# Pairing a minibinder with a Big-1 domain

The starting design is an 88-residue minibinder that lays its first strand alongside a strand of the target, a Big-1 domain-containing protein from Gammaproteobacteria.

Target sequence: MLVFKVLNADGSPVKKAKVTVAVTNGGTATALTDRSGFVSSPITGGSHGKVIVNGTEAYEGSLVDLDEVILTA

Starting binder: MSKEILKIVGKKALQYLEAFEEMTKNMDEQIMEIEPPDPENNVTVKVTFTKTEDGKEKMSASVKFKDGEEETLSHKELMALIEEAKNQ

Structure prediction before any mutation:
């Protein structure tokens, strides 16, 4: 299970955001962030992918030890 | 839908249900939608869980075949497959 926090550029958490994790050559999972900005993805089987937040790609790269995804302003 | 595909759906749904319930312990509402990879069976499986503010939980699944045919599993059907997966 992949667990990470979604933050605005100012460091504040992004709450109740629709977050999709798309694993390279793998599956996808979508869930909402909690009040602290945390989201969990049960998708496994890959180490590289994309994170899409509210329909906008926010990260592409390694999913290994991914702790935070920071939105650009 | 083949028995083999139904068994795969049940196993995946059980795994995802456990994750969904863990995530929603501290949340009043959640929507989770998972589309796992399964190239061996030439189908696309999608599992959806929802929890509303009143605590009602619902699940469903759909299977899309290579020819474009799609079959849907209701909450009751998916629960039965999950229970079968627990007994494996």
């Amino acid at each position: 299970m992949l667990v990470f926090k979604v933050l605005n550029a100012d460091g504040s958490p992004v709450k109740k955001a629709k977050v999709t994790v798309a694993v390279t050559n793998g599956g996808t999972a979508t869930a909402l962030t909690d009040r602290s900005g945390f989201v969990s993805s049960p998708i496994t089987g890959g180490s590289h992918g994309k994170v899409i937040v509210n329909g906008t790609e926010a990260y592409e790269g390694s999913l290994v030890d991914l702790d935070e995804v920071i939105l650009t302003a | 839908m083949s028995k083999e595909i139904l068994k795969i759906v049940g196993k995946k749904a059980l795994q995802y249900l456990e994750a969904f319930e863990e995530m929603t312990k501290n949340m009043d509402e959640q929507i989770m939608e998972i589309e796992p990879p399964d190239p061996e069976n030439n189908v696309t499986v999608k599992v959806t869980f929802t929890k509303t503010e009143d605590g009602k939980e619902k699940m469903s699944a759909s299977v899309k075949f290579k020819d474009g045919e799609e079959e849907t599993l209701s909450h009751k059907e998916l629960m039965a497959l999950i229970e079968e997966a627990k007994n494996q």

The binder's Glu33 and Glu35 form backbone hydrogen bonds with target Thr30 and Thr28. Its first helix rests on target Ser40 and Pro42, and the connecting loop reaches target Lys16, Leu32 and Asp34. All structures and binding changes here are computed, not measured. Residues belong to the binder unless assigned to the target.

## The helix, the loop and the paired strand

The first mutant combines Ala19 to Val, Met27 to Tyr and Gln30 to Ile. Ala19 grazes target Met1 and Pro42, Met27 rests on target Asp34, and Gln30 lies against target Leu32, hydrogen-bonding to its backbone. Does predicted binding get worse or better? Worse, most likely. The mutant finds no reliable placement, so contacts cannot identify a cause.

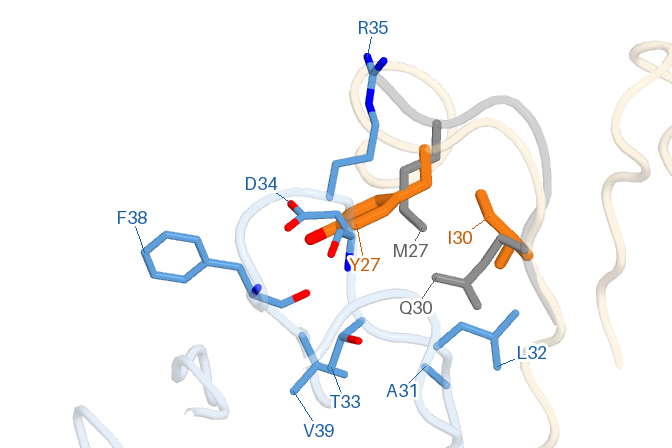
Met27 to Tyr and Gln30 to Ile, laid onto the earlier pose near target Leu32 and Asp34, with old side chains gray, new ones orange and target residues blue. Throughout, dashed lines are the polar contacts of just the one model drawn; the discussion ignores those that don't recur across predictions.

Pro36 only brushes target Gly27 and Ile43. Does Pro36 to Glu make a weaker binder? No, it is predicted to be far stronger, and becomes the running best. Glutamate packs against target Ile43 and hydrogen-bonds to target Thr44, including its backbone, while Ala19 and Met23 gain contacts with target Pro42 and Val39. Its reach and hydrogen-bonding carboxylate probably help, and removing proline may also ease the strand.

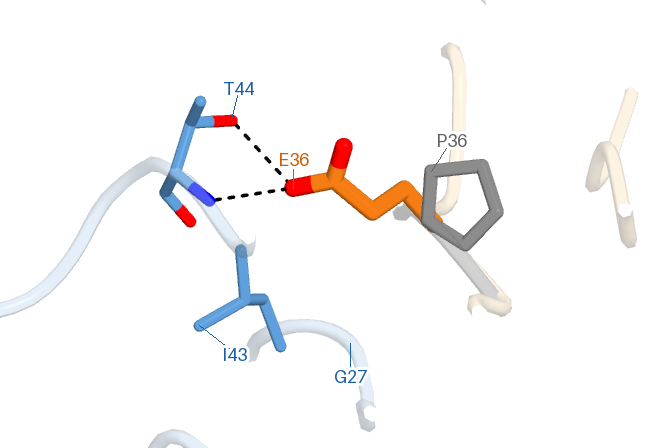
Pro36 to Glu, with target Gly27, Ile43 and Thr44.

Next come Ala19 to Leu, Met27 to Asn and Glu33 to Asp. The originals touch target Pro42, the target stretch from Leu32 to Asp34, and the backbone of target Thr30, respectively. Is this mutant a weaker or stronger partner? Apparently neither, as modelled, so the running best stays. Leucine adds target Met1, asparagine makes no lasting contact, and aspartate keeps the backbone bond. Gains and losses may cancel.

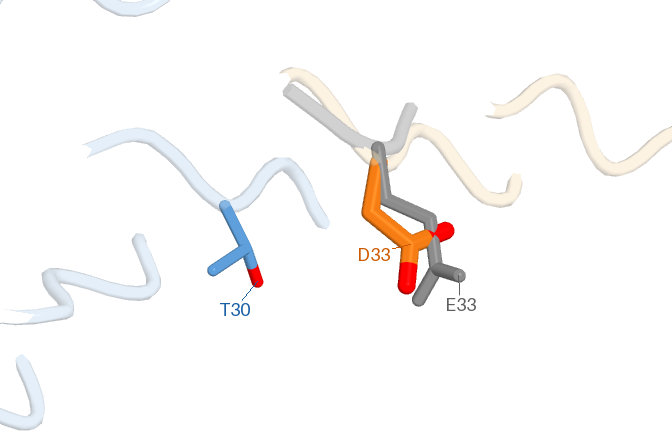
Glu33 to Asp, with target Thr30.

Consider Met23 to Phe, Ile31 to Tyr and Glu36 to Lys. Met23 lies on target Val39 and Ser40, Ile31 skims target Thr30 to Leu32, and Glu36 holds target Ile43 and Thr44. Is complex formation favoured or disfavoured? Disfavoured, the prediction says. Phenylalanine keeps methionine's partners and tyrosine meets target Thr30, but lysine loses the hydrogen bonds and the helix lets go of target Pro42. The charge reversal at 36 is a plausible cause, though not isolated.

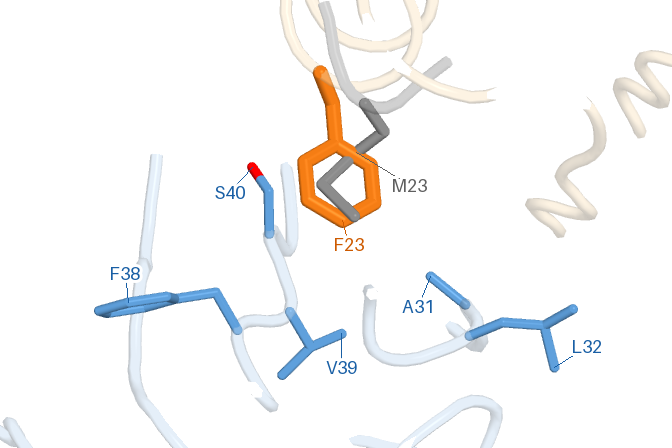
Met23 to Phe, with target Phe38, Val39 and Ser40.

Another mutant carries Met23 to Tyr, Gln30 to Lys and Glu35 to Phe, at residues contacting target Val39 and Ser40, target Leu32, and the backbone of target Thr28, respectively. Is it an improvement or a regression over the running best? A large predicted regression. No dependable pose emerges, leaving the responsible mutation unknown.

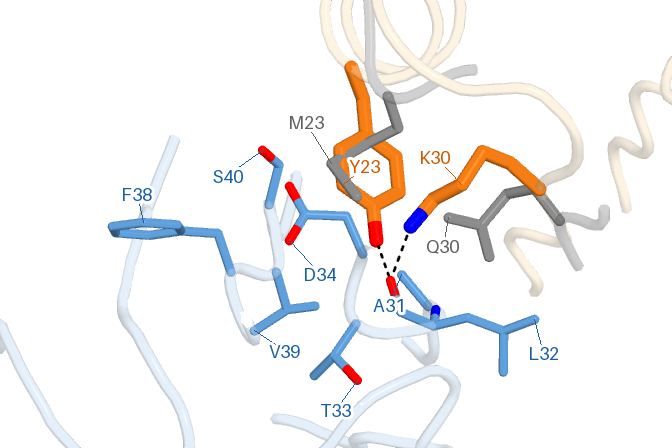
Met23 to Tyr and Gln30 to Lys, with target Leu32, Val39 and Ser40.

Met23 to Arg and Glu36 to Lys revisit the contacts with target Val39 and Ser40 and with target Ile43 and Thr44, while Glu69 to Ser lies off the interface. Do they impair binding? Yes, predicted binding is impaired. Arginine trades target Val39 for Met1, and lysine settles on target Gly27 without glutamate's hydrogen bonds. The helix again loses target Pro42, which adds to the suspicion against lysine, although both mutants carrying it also replace Met23.

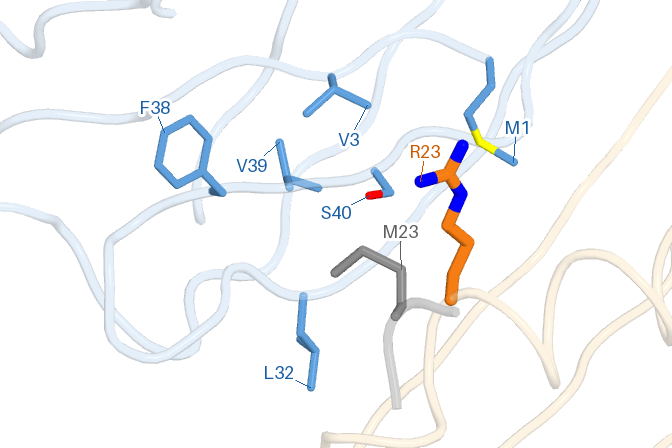
Met23 to Arg, with target Met1, Val39 and Ser40.

## Side chains along the strand

Now take Ile31 to Met, Ile34 to Val and Glu35 to Thr. Ile31 hardly meets the target, Ile34 covers target Ala29 and Pro42, and Glu35 pairs with target Thr28. Does binding get worse or better? Better, by prediction, and all three enter the running best. Methionine packs across target Thr30, Ala31 and Leu32, valine keeps target Ala29, and threonine keeps the backbone bond. Methionine's flexible reach and the strand preference of valine and threonine could each contribute.

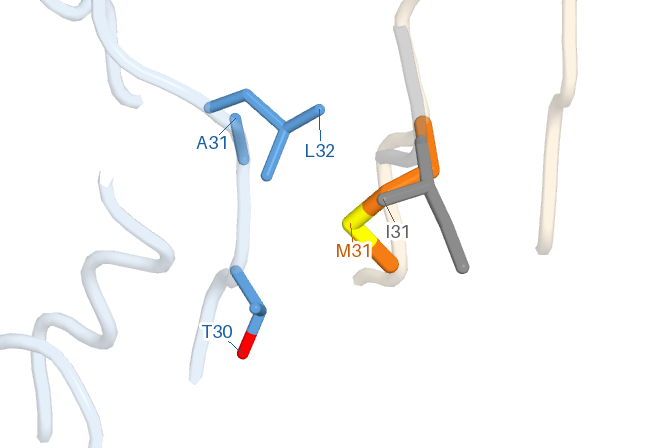
Ile31 to Met, with target Thr30, Ala31 and Leu32.

Tyr16 sits on target Pro42, Glu33 pairs with target Thr30, and Val34 touches target Ala29. Do Tyr16 to Ile, Glu33 to Tyr and Val34 to Phe together weaken the binder? Yes, it is expected to be much weaker. The old contacts persist, tyrosine adds packing on target Thr30 and phenylalanine reaches target Ile43, yet Met31 loses target Thr30 and Ala31. The new rings may crowd the paired strands, so added contacts need not mean a better fit.

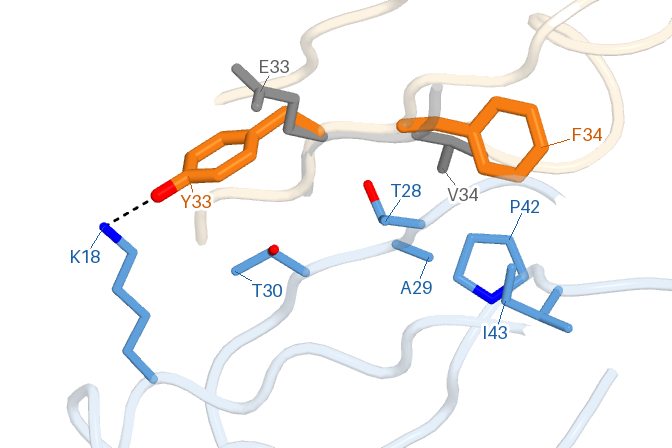
Val34 to Phe and Glu33 to Tyr, with target Ala29, Thr30 and Ile43.

Met27 spans target Leu32 to Asp34, Glu33 pairs with target Thr30, and Glu36 now simply rests on target Ile43. Do Met27 to Phe, Glu33 to Asn and Glu36 to Gln give a weaker or stronger partner? Weaker, it appears from the modelling. Phenylalanine retains only target Asp34, asparagine keeps the backbone bond, and glutamine scarcely reaches the target. Thinner packing or the removal of two negative charges could be responsible.

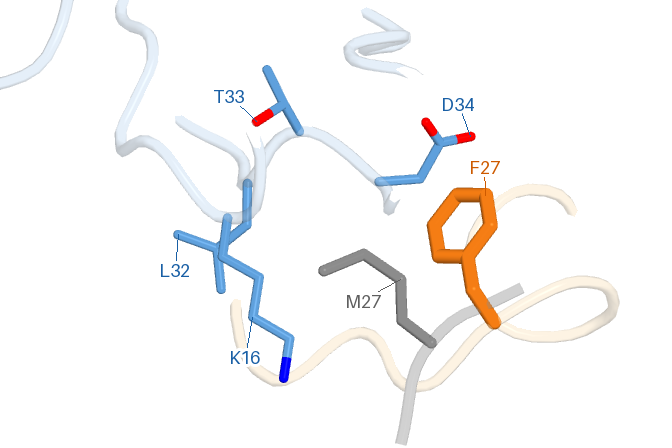
Met27 to Phe, with target Leu32, Thr33 and Asp34.

Glu29 packs against target Lys16 and forms a salt bridge with it, while Glu33 pairs with target Thr30. Is complex formation favoured or disfavoured by Glu29 to Asp with Glu33 to Tyr? It is predicted to be disfavoured. The shorter aspartate keeps the bridge without the packing, and tyrosine keeps the backbone bond. Met31 again loses target Thr30 and Ala31, suggesting that a ring at 33 displaces its neighbour.

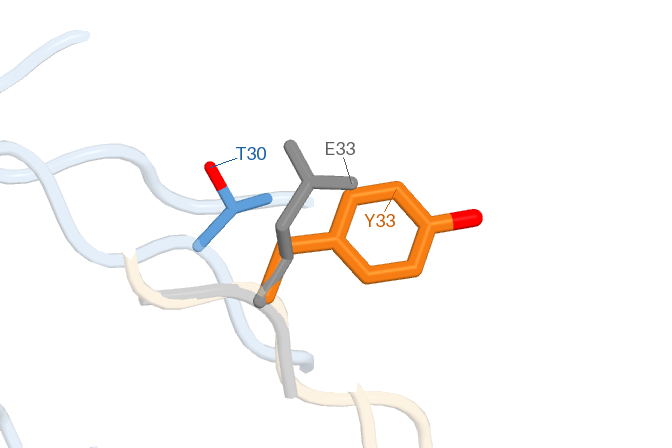
Glu33 to Tyr, with target Thr30.

## The helix face and the loop

On the helix, Tyr16 touches target Pro42, Glu18 has no stable partner, and Ala19 touches target Met1 and Pro42. Is Tyr16 to Trp with Glu18 to Arg and Ala19 to His an improvement or a regression? A predicted improvement, and the new running best. Tryptophan stays on target Pro42, and arginine remains free of the target. Histidine contacts target Met1, Ser40, Ser41 and Pro42 and hydrogen-bonds to that Ser40, while Met23's packing there fades. A polar ring plausibly suits this serine-lined patch, though the three mutations share the credit.

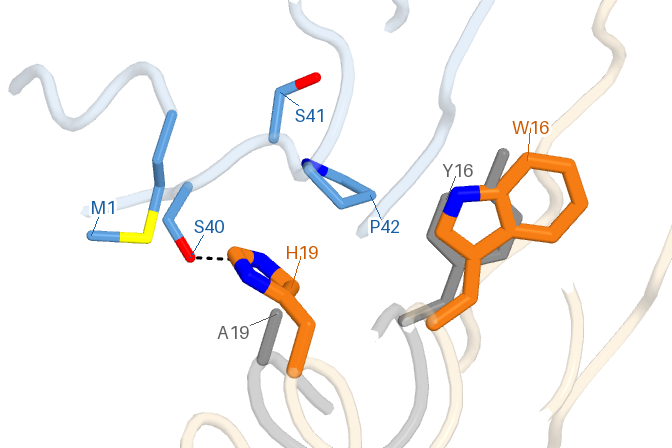
Ala19 to His and Tyr16 to Trp, with target Met1, Ser40, Ser41 and Pro42.

Met27, Gln30 and Met32 contact target Asp34, Leu32 and Pro42, respectively. Do Met27 to Asn, Gln30 to Leu and Met32 to Gln impair binding? Yes, severely in the prediction. Asparagine and leucine make only glancing contact, and although glutamine stays on target Pro42, Val34 loses it. Asn27 appeared earlier in a mutant with no net cost, so suspicion leans toward leucine in the loop or a polar group against the target's nonpolar proline.

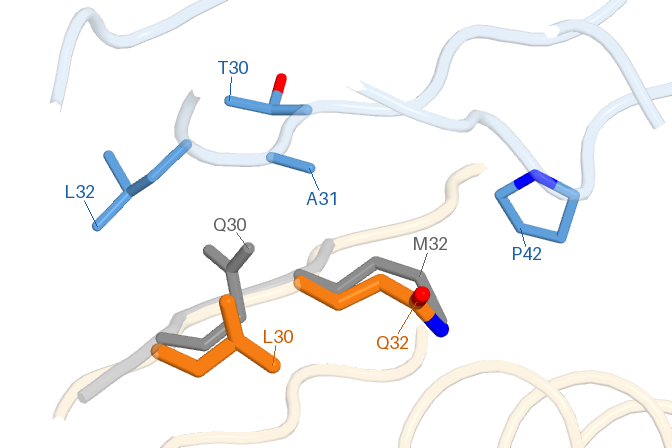
Met32 to Gln and Gln30 to Leu, with target Leu32 and Pro42.

Met23 now just grazes target Ala31 and Ser40, Met31 covers target Thr30 to Leu32, and Pro37 meets target Gly26. Does binding get worse or better with Met23 to Val, Met31 to Gly and Pro37 to His? Much worse, the model suggests, with no trustworthy pose. Glycine removes a packing side chain and tends to loosen strands, but its share cannot be separated out.

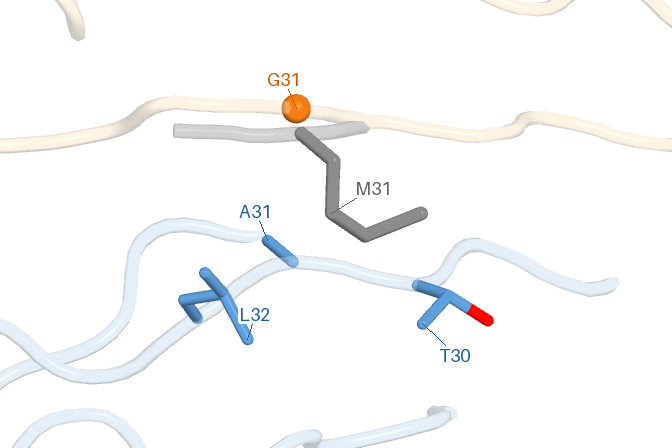
Met31 to Gly, with target Thr30, Ala31 and Leu32.

Met23 to Pro, Gln30 to Arg and Thr35 to Asp alter that same light helix contact, the hydrogen bond to target Leu32 and the residue paired with target Thr28. Is this a weaker binder? Yes, far weaker as computed. Proline makes no lasting contact, arginine only brushes target Leu32, and aspartate keeps the backbone bond. Asn26 gains target Asp34 and Arg35, but Trp16 and Val34 lose target Pro42. Proline may distort the helix, and aspartate generally suits strands poorly.

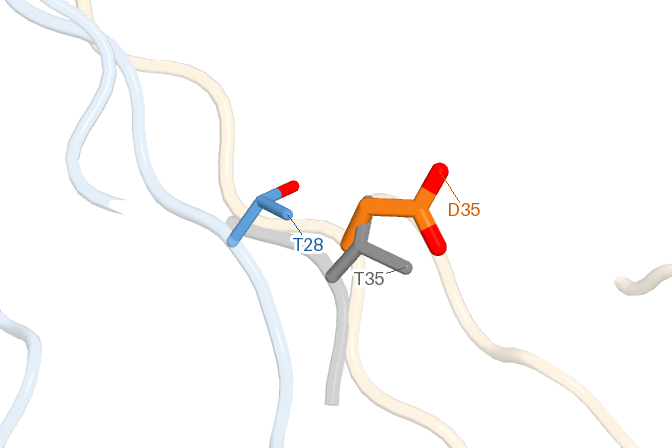
Thr35 to Asp, with target Thr28.

Gln30 still packs against and hydrogen-bonds to target Leu32, while Thr48, in the second strand, has no regular target contact. Do Gln30 to Pro and Thr48 to Val make a weaker or stronger partner? Stronger, it appears from the prediction, and both join the running best. Proline gives up the hydrogen bond, valine stays off the target, and Met23 regains target Ser40. These contacts hardly explain the gain, which may come from a stiffer loop or a steadier sheet.

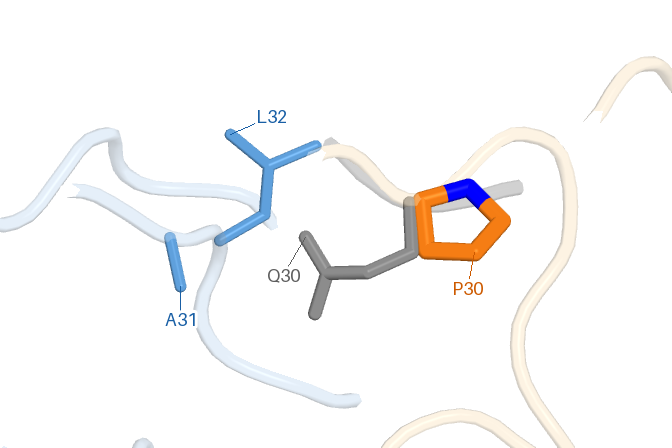
Gln30 to Pro, with target Ala31 and Leu32.

## The strand pairing

Met31 covers target Thr30 to Leu32, Glu33 pairs with target Thr30, and Glu36 now only skims target Gly27 and Thr44. Is complex formation favoured or disfavoured by Met31 to Trp, Glu33 to Pro and Glu36 to Asp? Strongly disfavoured in the model, which finds no convincing placement. Proline lacks a backbone amide hydrogen and could break the pairing, though the other mutations may contribute.

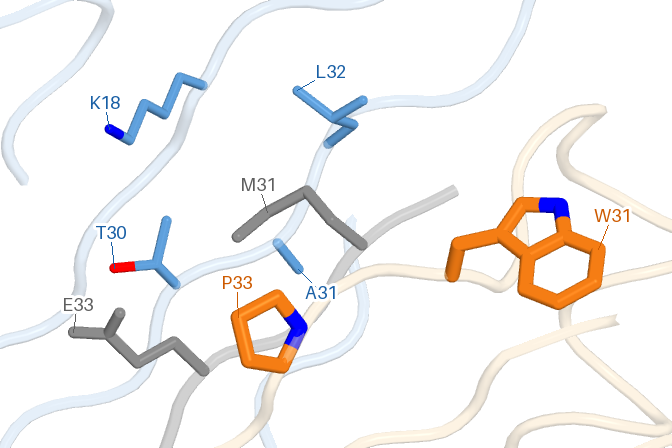
Met31 to Trp and Glu33 to Pro, with target Thr30, Ala31 and Leu32.

Pro30 lightly touches target Leu32, next to the packing of Met31 and the backbone bond of Glu33 to target Thr30. Is Pro30 to Phe with Met31 to Leu and Glu33 to Tyr an improvement or a regression? A large predicted regression, without a reliable pose. Tyr33 has accompanied a decline each time, but never appears alone.

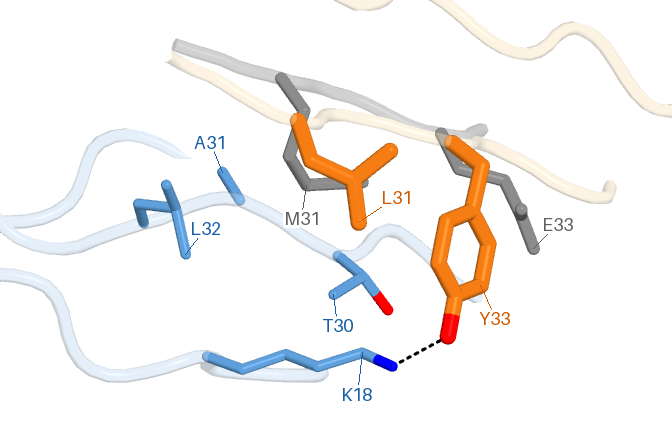
Met31 to Leu and Glu33 to Tyr, with target Lys18, Thr30, Ala31 and Leu32.

## What this target wants

The overall best carries Tyr16 to Trp, Glu18 to Arg, Ala19 to His, Gln30 to Pro, Ile31 to Met, Ile34 to Val, Glu35 to Thr, Pro36 to Glu and Thr48 to Val. Its interface is confidently modelled, and its predicted binding is far better than the starting design's.

Final binder: MSKEILKIVGKKALQWLRHFEEMTKNMDEPMMEVTEPDPENNVTVKVVFTKTEDGKEKMSASVKFKDGEEETLSHKELMALIEEAKNQ

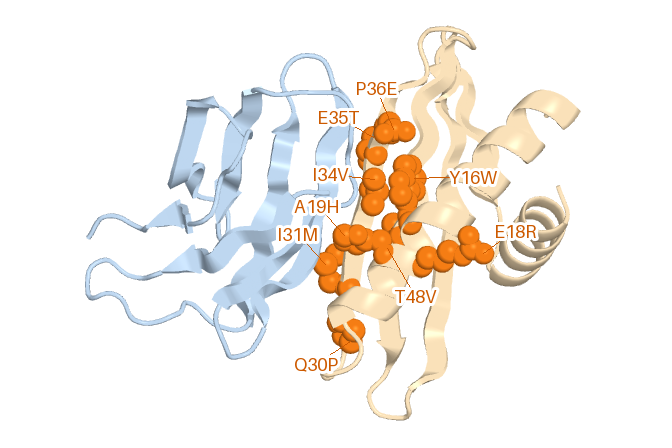
The whole final complex, with the target pale blue, the binder pale orange and side chains that differ from the start as orange spheres.

The predictions favour a binder strand whose positions 33 and 35 pair with the backbone of target Thr30 and Thr28, with an acidic residue at 33 and threonine at 35. Flexible methionine at 31 covers target Thr30 to Leu32, compact valine at 34 fits target Ala29, Pro42 and Ile43, and Pro37 meets target Gly26. Glutamate at 36 is the only mutation shown to help alone, although its early hydrogen bonds do not persist.

Around target Pro42, the predictions favour an aromatic at 16, methionine at 32 and histidine at 19, which also hydrogen-bonds to target Ser40. Methionines at 23 and 27 supply packing on target Ser40 and on target Leu32 and Asp34, and proline is accepted in the loop at 30.

The choices to avoid are less certain because they come in combinations. The predictions discourage aromatic rings at 27, 31, 33 and 34, proline at 23 or 33, glycine at 31, and replacing Met23 or Glu36.